Nanobody edits against a tautomerase family protein

The target is a tautomerase family protein: MPMTHVSMRKGQPAAFRAAVLEAIHESLQKSLDVHPEAFFMTISEHEDANFHANMTYPFVRSPNLLLIQITLTAGRSTGDKQRFYRNLVARLEAGSGIKPADVFINLIEVASENWSPGNGLPIATALQPDAAHGPG

The starting nanobody, numbered sequentially along its chain: EVQLVESGGGLVQPGGSLTLSCAASGFTFSDYNMAWYRQAPGKKRELVAYIYKTGDTYYMKSVKGRFTISRDNAKNSVYLQMNSLRAEDTAVYYCAAKNVPTGIAYWGQGTLVTVSS

Folding the sequences together gives this model.
């Protein structure tokens, strides 16, 4: 159950922002086996004065820099995470034209007990099949 | 007007096969991810199979290896090939079109699949 926050500078068109979200969604499913319905993503757009990032460390970047923070349940291997980084960068370039050096990814692993996706329920309870009365 | 029209449901014996079809109109089909859902009596609707606009697929655990989802963008259609059918596969099957960034979803009316001897 991932939760995603993307920070970028203001001025990108809606089509660019949509392509970023699609690349993240598909990369999470493909590389980290996330259920296709498990998408909870926000984009924050910032005025230049509120977006302070080094443009040459550790790589030369452009104003199109994306800061992508993804919180997910723990348990994925290092290899799976590294495949995810490569796949996400590739999909972002293909879908939005963003260059690899402009993609900054941070994964935050959280134990399953620290998730409540709604109704105050723990994630294990929230994802259990309901009998006659559970909407999907 | 957006329409998703399912067909191909019916009565089949355990171990049999069916192909479900979903014809789409009223939107740009190639821009949407497509999915099949099912709902058995007394149960919540569940995702059966999902196909991204890129062609990547996902299957629920109980159908993987037995069901195949495919799409034909030229015909604005998505298909579900169901093989080795079991009684547990009895449900109303729904076609869905999904646009993840906007949250827009379109749904068909459903087609009944009954697996019974």
């Amino acid at each position: 159950m991932p939760m995603t926050h993307v920070s970028m500078r203001k001025g990108q068109p809606a089509a660019f922002r949509a392509a970023v979200l699609e690349a993240i969604h598909e990369s999470l499913q493909k590389s980290l086996d996330v259920h296709p319905e498990a998408f909870f993503m926000t984009i924050s757009e910032h005025e230049d004065a509120n977006f302070h990032a080094n443009m040459t460390y550790p790589f030369v970047r452009s104003p199109n820099l994306l800061l992508i923070q993804i919180t997910l349940t723990a348990g994925r291997s290092t290899g799976d995470k590294q495949r995810f980084y490569r796949n996400l960068v590739a999909r972002l370039e293909a879908g939005s034209g963003i260059k690899p050096a402009d993609v900054f990814i941070n994964l935050i692993e959280v134990a399953s007990e620290n998730w409540s996706p709604g109704n105050g329920l723990p994630i294990a309870t929230a994802l259990q099949p309901d009998a006659a009365h559970g909407p999907g | 007007e957006v329409q998703l029209v399912e067909s191909g449901g019916g009565l089949v014996q355990p171990g049999g096969s069916l192909t479900l079809s979903c014809a789409a109109s009223g939107f740009t089909f190639s821009d949407y991810n497509m999915a099949w859902y099912r709902q058995a009596p007394g149960k919540k609707r569940e995702l059966v199979a999902y196909i991204y606009k890129t062609g990547d697929t996902y299957y629920m655990k109980s159908v993987k290896g037995r069901f195949t989802i495919s799409r034909d963008n030229a015909k604005n259609s998505v298909y579900l090939q169901m093989n080795s059918l079991r009684a547990e596969d009895t449900a109303v099957y729904y076609c869905a079109a999904k646009n993840v960034p906007t949250g827009i979803a379109y749904w068909g009316q459903g087609t009944l699949v009954t697996v019974s001897s």

All structures and outcomes described here are predictions from a structural model, plausible but untested by experiment.

1. What does Y58W, in the binder's CDR2, do to the starting design? Result: The new design outperforms the start in silico and becomes the working design. The start has no reliably modelled binding position, whereas Trp58 rests against the target's helix residue Gln29 and loop residues His35 and Pro36. The larger ring probably covers this patch more fully than tyrosine can.

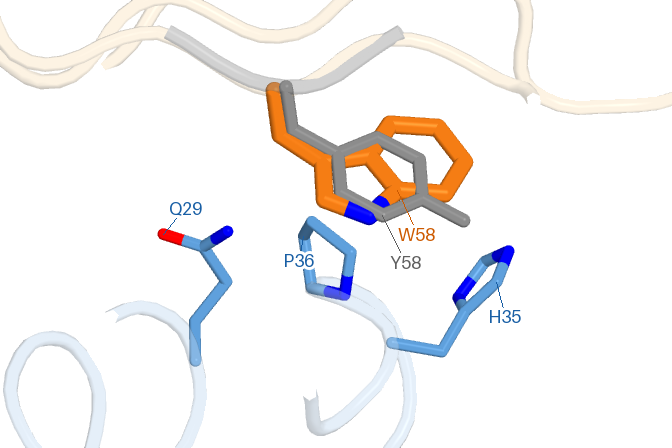
Y58W beside target Gln29, His35 and Pro36, with the old side chain in gray, the new one in orange and target residues in blue. These views use one predicted model apiece and draw its polar contacts as dashes; a bond that most other predictions lack is treated as absent in the text.

2. How does the working design respond to T54M + D56I, which make two polar CDR2 positions hydrophobic? Result: The pair is computed to be strongly unfavorable. Beforehand, binder Thr54 hydrogen-bonds to target Glu26, while binder Asp56 lies against that like-charged glutamate and forms a salt bridge with target Arg91. Afterward, the binder cannot be placed with confidence. Losing polar partners for a charged surface may be responsible, though the edits cannot be judged separately.

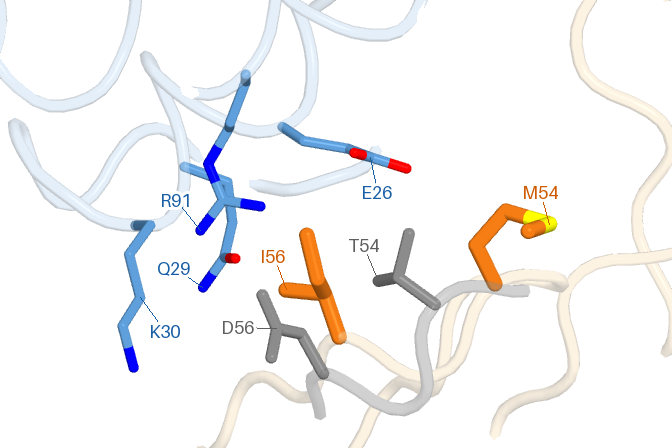
T54M + D56I with target Glu26, Gln29, Lys30 and Arg91.

3. What happens when Y50S + Y52H replace two CDR2 tyrosines? Result: This design underperforms the working design by a wide margin in silico. Binder Tyr50 ordinarily contacts target His25 and Pro36, and binder Tyr52 lies along target His25, Glu26 and Gln29. With the smaller side chains, no dependable complex emerges. Reduced packing around His25 is a plausible cause, arising from either edit or both.

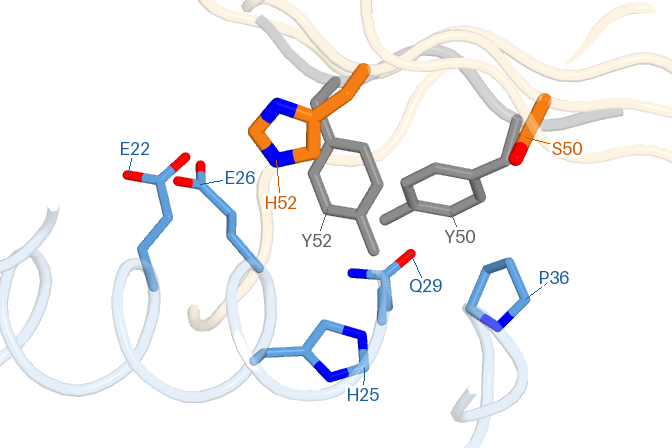
Y50S + Y52H near target His25, Glu26, Gln29 and Pro36.

4. How does W58I, which puts a branched aliphatic side chain in CDR2, compare? Result: It is computed to be much less favorable, so Trp58 stays. The tryptophan's packing against target Gln29, His35 and Pro36 gives way to an uncertain binding position. Hydrophobicity alone appears insufficient here, since isoleucine offers it without a broad, flat face.

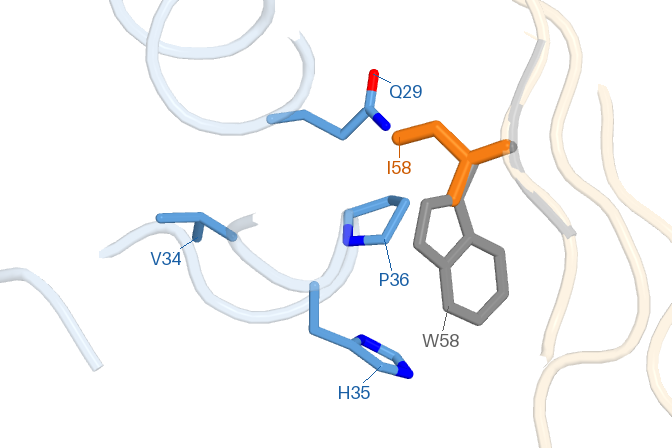
W58I overlaid on the earlier pose, beside target Gln29, Val34, His35 and Pro36.

5. What comes of pairing a CDR2 edit with a CDR3 edit in T54N + V100I? Result: The design is about level with the working design in silico, and neither edit is kept. Binder Asn54 only grazes target Glu26 and Arg91, without threonine's hydrogen bond. Binder Ile100 meets target His25 and Phe39, as valine does. Elsewhere, binder Tyr52 gains a hydrogen bond to His25, Asp56 draws away from Glu26, and Lys44 leaves target Ala132. Gains and losses may cancel.

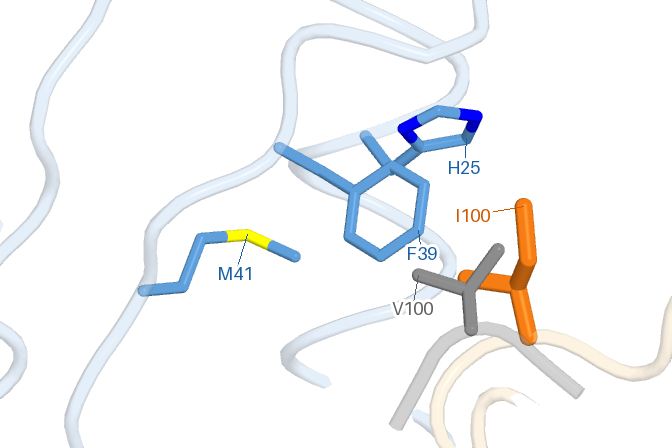
V100I with target His25, Phe39 and Met41.

6. What is the effect of D56Y, exchanging a CDR2 acid for an aromatic ring? Result: The edit is computed to be roughly neutral and is not adopted. Binder Tyr56 leans on target Gln29 and Lys30, giving up aspartate's salt bridge to target Arg91 but also escaping the like charge of target Glu26. That salt bridge therefore seems replaceable.

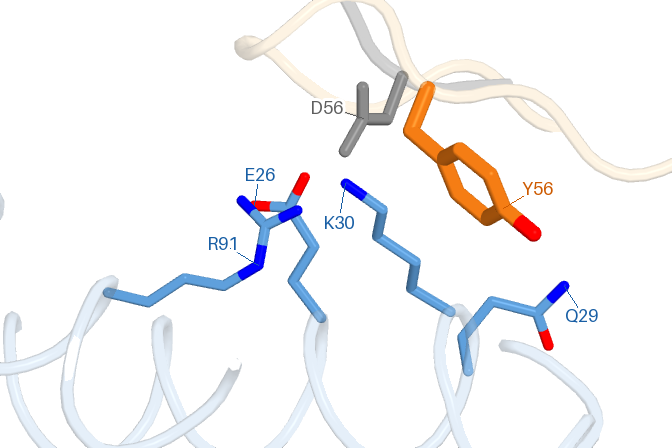
D56Y among target Glu26, Gln29, Lys30 and Arg91.

7. How does the binder fare with a polar amide in CDR2, through W58Q? Result: In silico, it underperforms the working design severely. Where Trp58 covers target Gln29, His35 and Pro36, the glutamine design finds no trustworthy placement. Glutamine can donate a hydrogen bond, as tryptophan can, which suggests that the missing feature is the large ring.

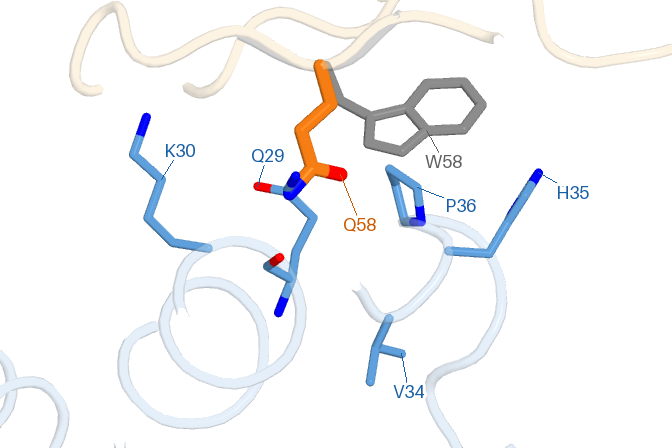
W58Q overlaid on the earlier pose, near target Gln29, Lys30, His35 and Pro36.

8. What follows from K53R + V100E, in CDR2 and CDR3 respectively? Result: Together they are computed to be highly unfavorable. In the working design, binder Lys53 forms a salt bridge with target Glu22, and binder Val100 nestles against target His25 and Phe39. The edited complex is too uncertain to assign contacts. Arginine preserves the positive charge, so the acid at a packing position is the likelier cause, but this design cannot establish that.

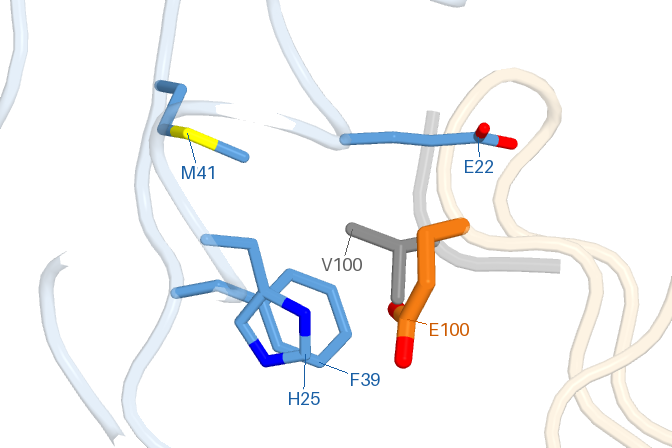
V100E overlaid on the earlier pose, with target Glu22, His25, Phe39 and Met41.

9. Where does the CDR2 pair D56E + W58N leave the design? Result: It greatly underperforms in silico, with no settled binding position. Binder Glu56 retains the negative charge that Asp56 holds between target Glu26 and Arg91, while binder Asn58 lacks the ring that covers target Gln29, His35 and Pro36. Designs 4 and 7 suggest that losing tryptophan could be enough, although the share of each edit is unknown.

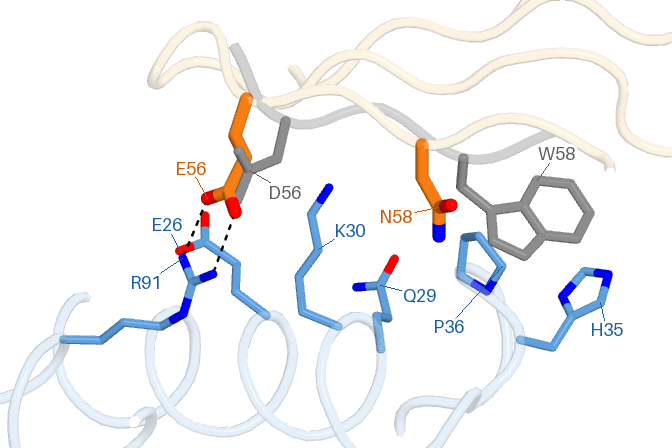
D56E + W58N alongside target Glu26, Gln29, His35, Pro36 and Arg91.

10. What does Y50M, a flexible hydrophobic replacement in CDR2, change? Result: Computed performance is essentially unchanged, and Tyr50 stays. Binder Met50 keeps the contact with target Pro36 but loses that with target His25. Meanwhile, binder Tyr52 gains a hydrogen bond to His25, and binder Thr54 and Asp56 stop packing against target Glu26. An aromatic ring seems optional at position 50, perhaps because methionine still reaches Pro36.

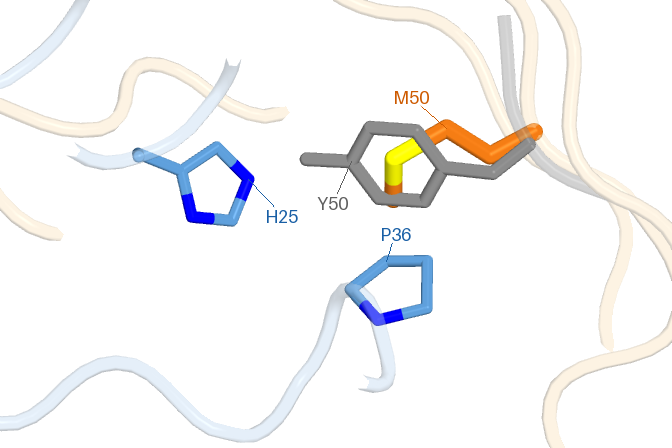
Y50M next to target His25 and Pro36.

11. How does Y52L, a hydrophobic replacement further along CDR2, turn out? Result: Leucine is computed to be very unfavorable. Binder Tyr52 spans His25, Glu26 and Gln29 on the target helix, and without it the binder's position becomes doubtful. Tyrosine's reach, flat ring and hydroxyl may all suit this polar surface, a reading also consistent with design 3.

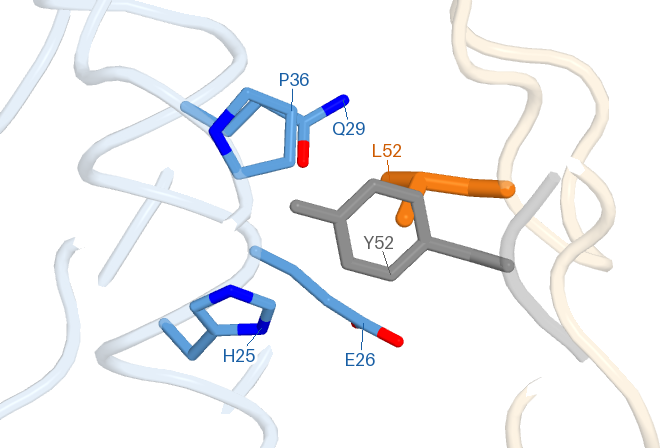
Y52L with target His25, Glu26, Gln29 and Pro36.

12. What does the CDR3 edit V100E do by itself? Result: The design underperforms heavily in silico. Valine's packing against target His25 and Phe39 is replaced by no convincing arrangement, so this edit alone is enough to produce a drop like that of design 8. A carboxylate is probably costly to bury against these rings, especially with target Glu22 nearby.

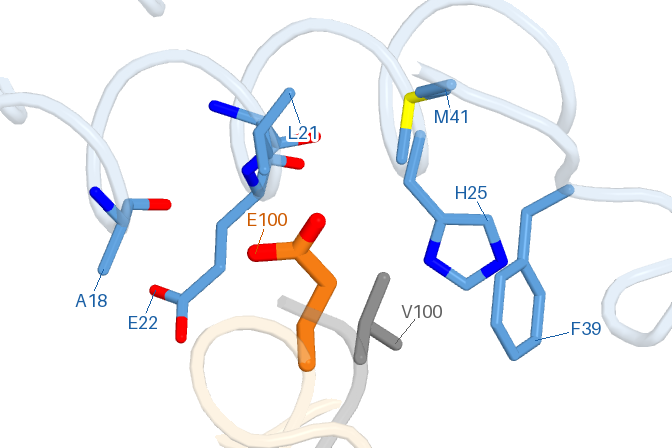
V100E overlaid on the earlier pose, among target Leu21, Glu22, His25, Phe39 and Met41.

13. How do a positive charge and a tyrosine combine in CDR2, as D56R + W58Y? Result: The combination is computed to be unfavorable against the working design. No reliable complex remains to show what replaces the salt bridge from binder Asp56 to target Arg91, or tryptophan's contacts with target Gln29, His35 and Pro36. Arginine might complement target Glu26, but it evidently does not make up for reversing the edit of design 1.

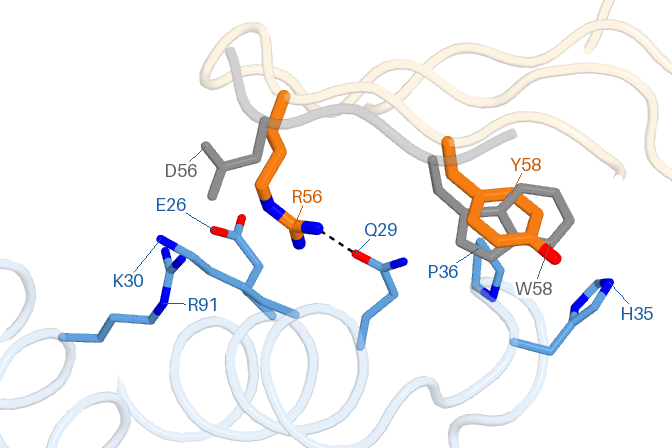
D56R + W58Y near target Glu26, Gln29, His35, Pro36 and Arg91.

14. What happens with K53G + V100P, placing glycine in CDR2 and proline in CDR3? Result: The design roughly ties the working design in silico and is not carried forward. Binder Gly53 makes no lasting contact, so the salt bridge to target Glu22 disappears, while binder Pro100 preserves valine's packing against target His25 and Phe39. Binder Asp56 gains a salt bridge to target Lys30, and binder Pro101 loses touch with Glu22. Lys53 appears dispensable in this setting, and position 100 accepts another nonpolar shape.

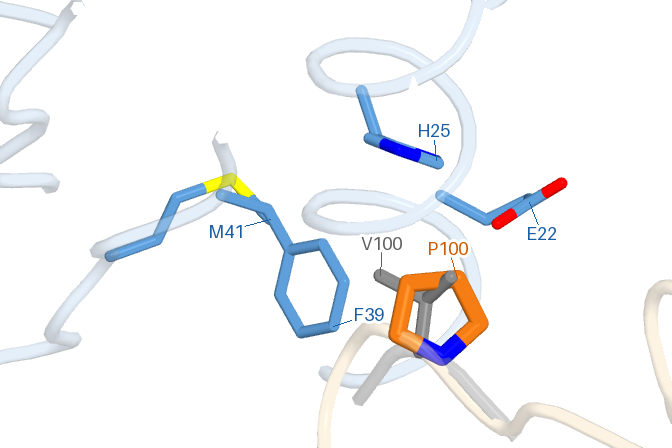
V100P beside target Glu22, His25, Phe39 and Met41.

15. What is the effect of D56N + V100I, conservative edits in CDR2 and CDR3? Result: This design far outperforms the working design in silico and takes its place. Binder Asn56 gives up the salt bridge to target Arg91 and hydrogen-bonds to target Glu26, where aspartate presents a like charge. Binder Ile100 maintains contact with target His25 and Phe39, and binder Tyr52 gains a hydrogen bond to His25. Binder Lys44 leaves target Ala132, and binder Lys98 loses its salt bridge to target Glu37. Turning repulsion into a hydrogen bond may help, as may fuller nonpolar packing, but neither edit is tested alone.

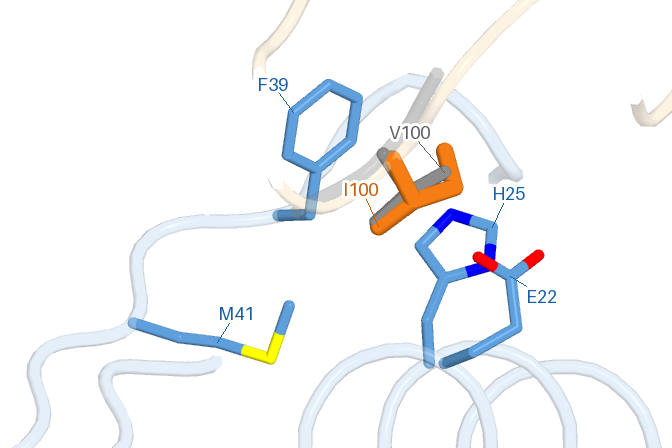
V100I with target Glu22, His25, Phe39 and Met41.

16. How does the new working design respond to P101E in CDR3? Result: The edit is computed to be sharply unfavorable. Binder Pro101 sits against Ala18 and Glu22 on the target helix, whereas Glu101 retains only Ala18. Binder Asn56 switches its hydrogen bond from target Glu26 to Gln29, and binder Lys44 loses one to the backbone of target Gln128. Repulsion from Glu22 and a loop loosened by the loss of proline are both plausible causes.

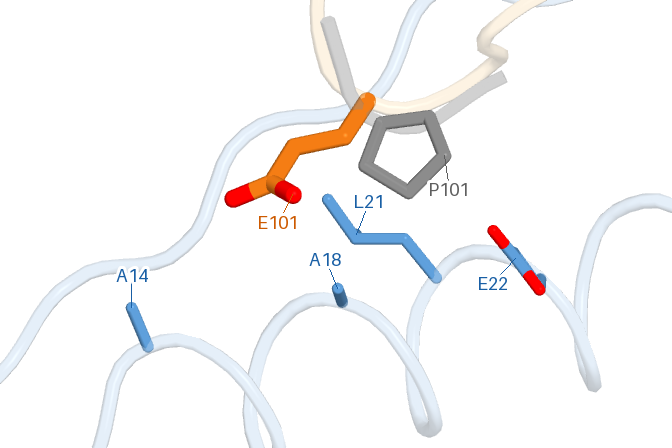
P101E near target Ala14, Ala18, Leu21 and Glu22.

17. What does adding a hydroxyl in CDR3 through A105S do? Result: The serine design outperforms the working design in silico and is carried forward. Neither alanine nor serine at this position touches the target consistently, and the only contact change is a lost hydrogen bond between binder Lys44 and the backbone of target Gln128. The contacts do not explain the gain.

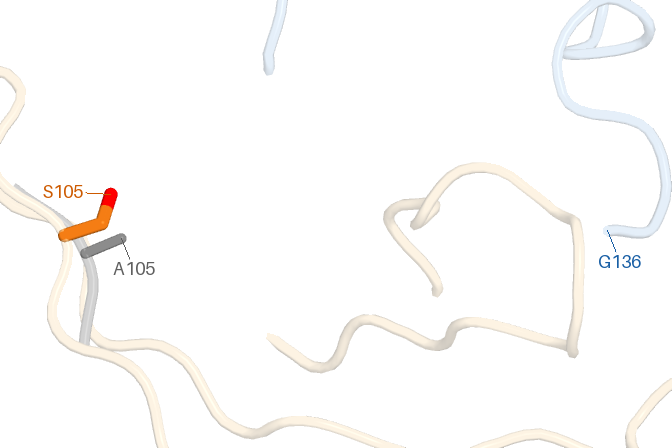
A105S shown with target Gly136.

18. How does T54N fare as a single CDR2 edit? Result: It underperforms by a large margin in silico, so Thr54 stays. Binder Asn54 still hydrogen-bonds to target Glu26 but lacks threonine's packing against it, suggesting that the compact, branched shape matters. The neutral outcome of design 5 could reflect compensation by V100I, or the different neighbor at binder position 56.

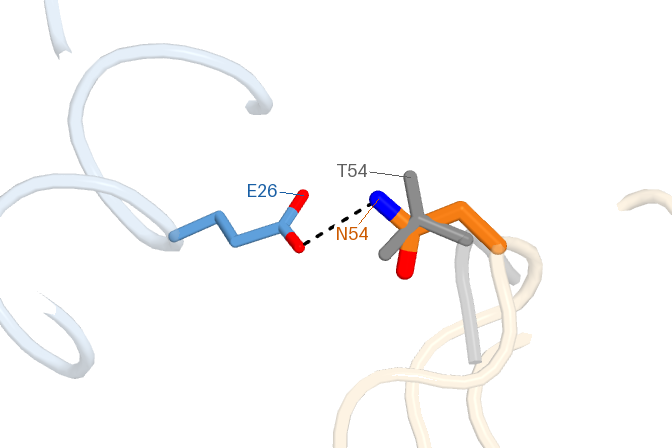
T54N beside target Glu26.

The best design overall is design 17, which carries D56N + Y58W + V100I + A105S and far outperforms the start in silico, with a confidently predicted interface.

Its sequence is: EVQLVESGGGLVQPGGSLTLSCAASGFTFSDYNMAWYRQAPGKKRELVAYIYKTGNTWYMKSVKGRFTISRDNAKNSVYLQMNSLRAEDTAVYYCAAKNIPTGISYWGQGTLVTVSS

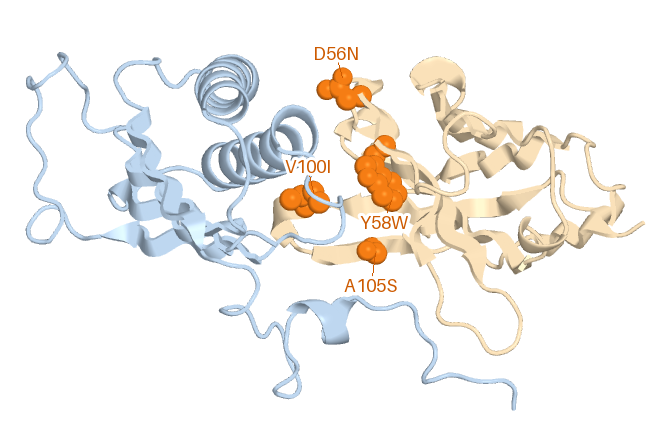
The whole final complex, with the target in pale blue, the binder in pale orange and side chains that differ from the start as orange spheres.

What does this target want from a binder? The predictions favor aromatic CDR2 side chains across its helix and adjoining loop: tryptophan at binder position 58 against target Gln29, His35 and Pro36, and tyrosine at 52 against target His25, Glu26 and Gln29. Binder position 50 accepts tyrosine or methionine beside target Pro36. Around target Glu26, the best design uses neutral hydrogen-bond donors, Thr54 and Asn56, although the evidence for Asn56 comes jointly with Ile100.

In CDR3, the predictions favor nonpolar residues at 100 and 101. In the final complex, binder Ile100 lies against target Glu22 and His25, and binder Pro101 against target Ala18 and Glu22. Serine at 105 is favored for reasons that remain unclear. Binder Lys53 pairs with target Glu22 but seems less critical. The framework adds contacts that no edit tests: Tyr37 with target Glu37, Leu47 with target His35, Pro36 and Glu37, and Lys44 with target Asp130.

The predictions disfavor smaller side chains at binder position 58, leucine at 52, glutamate at 100 or 101, and asparagine at 54 in the final design. They also argue against the paired edits Y50S + Y52H, which shrinks the packing surface, and T54M + D56I, which sets hydrophobic side chains against a charged patch.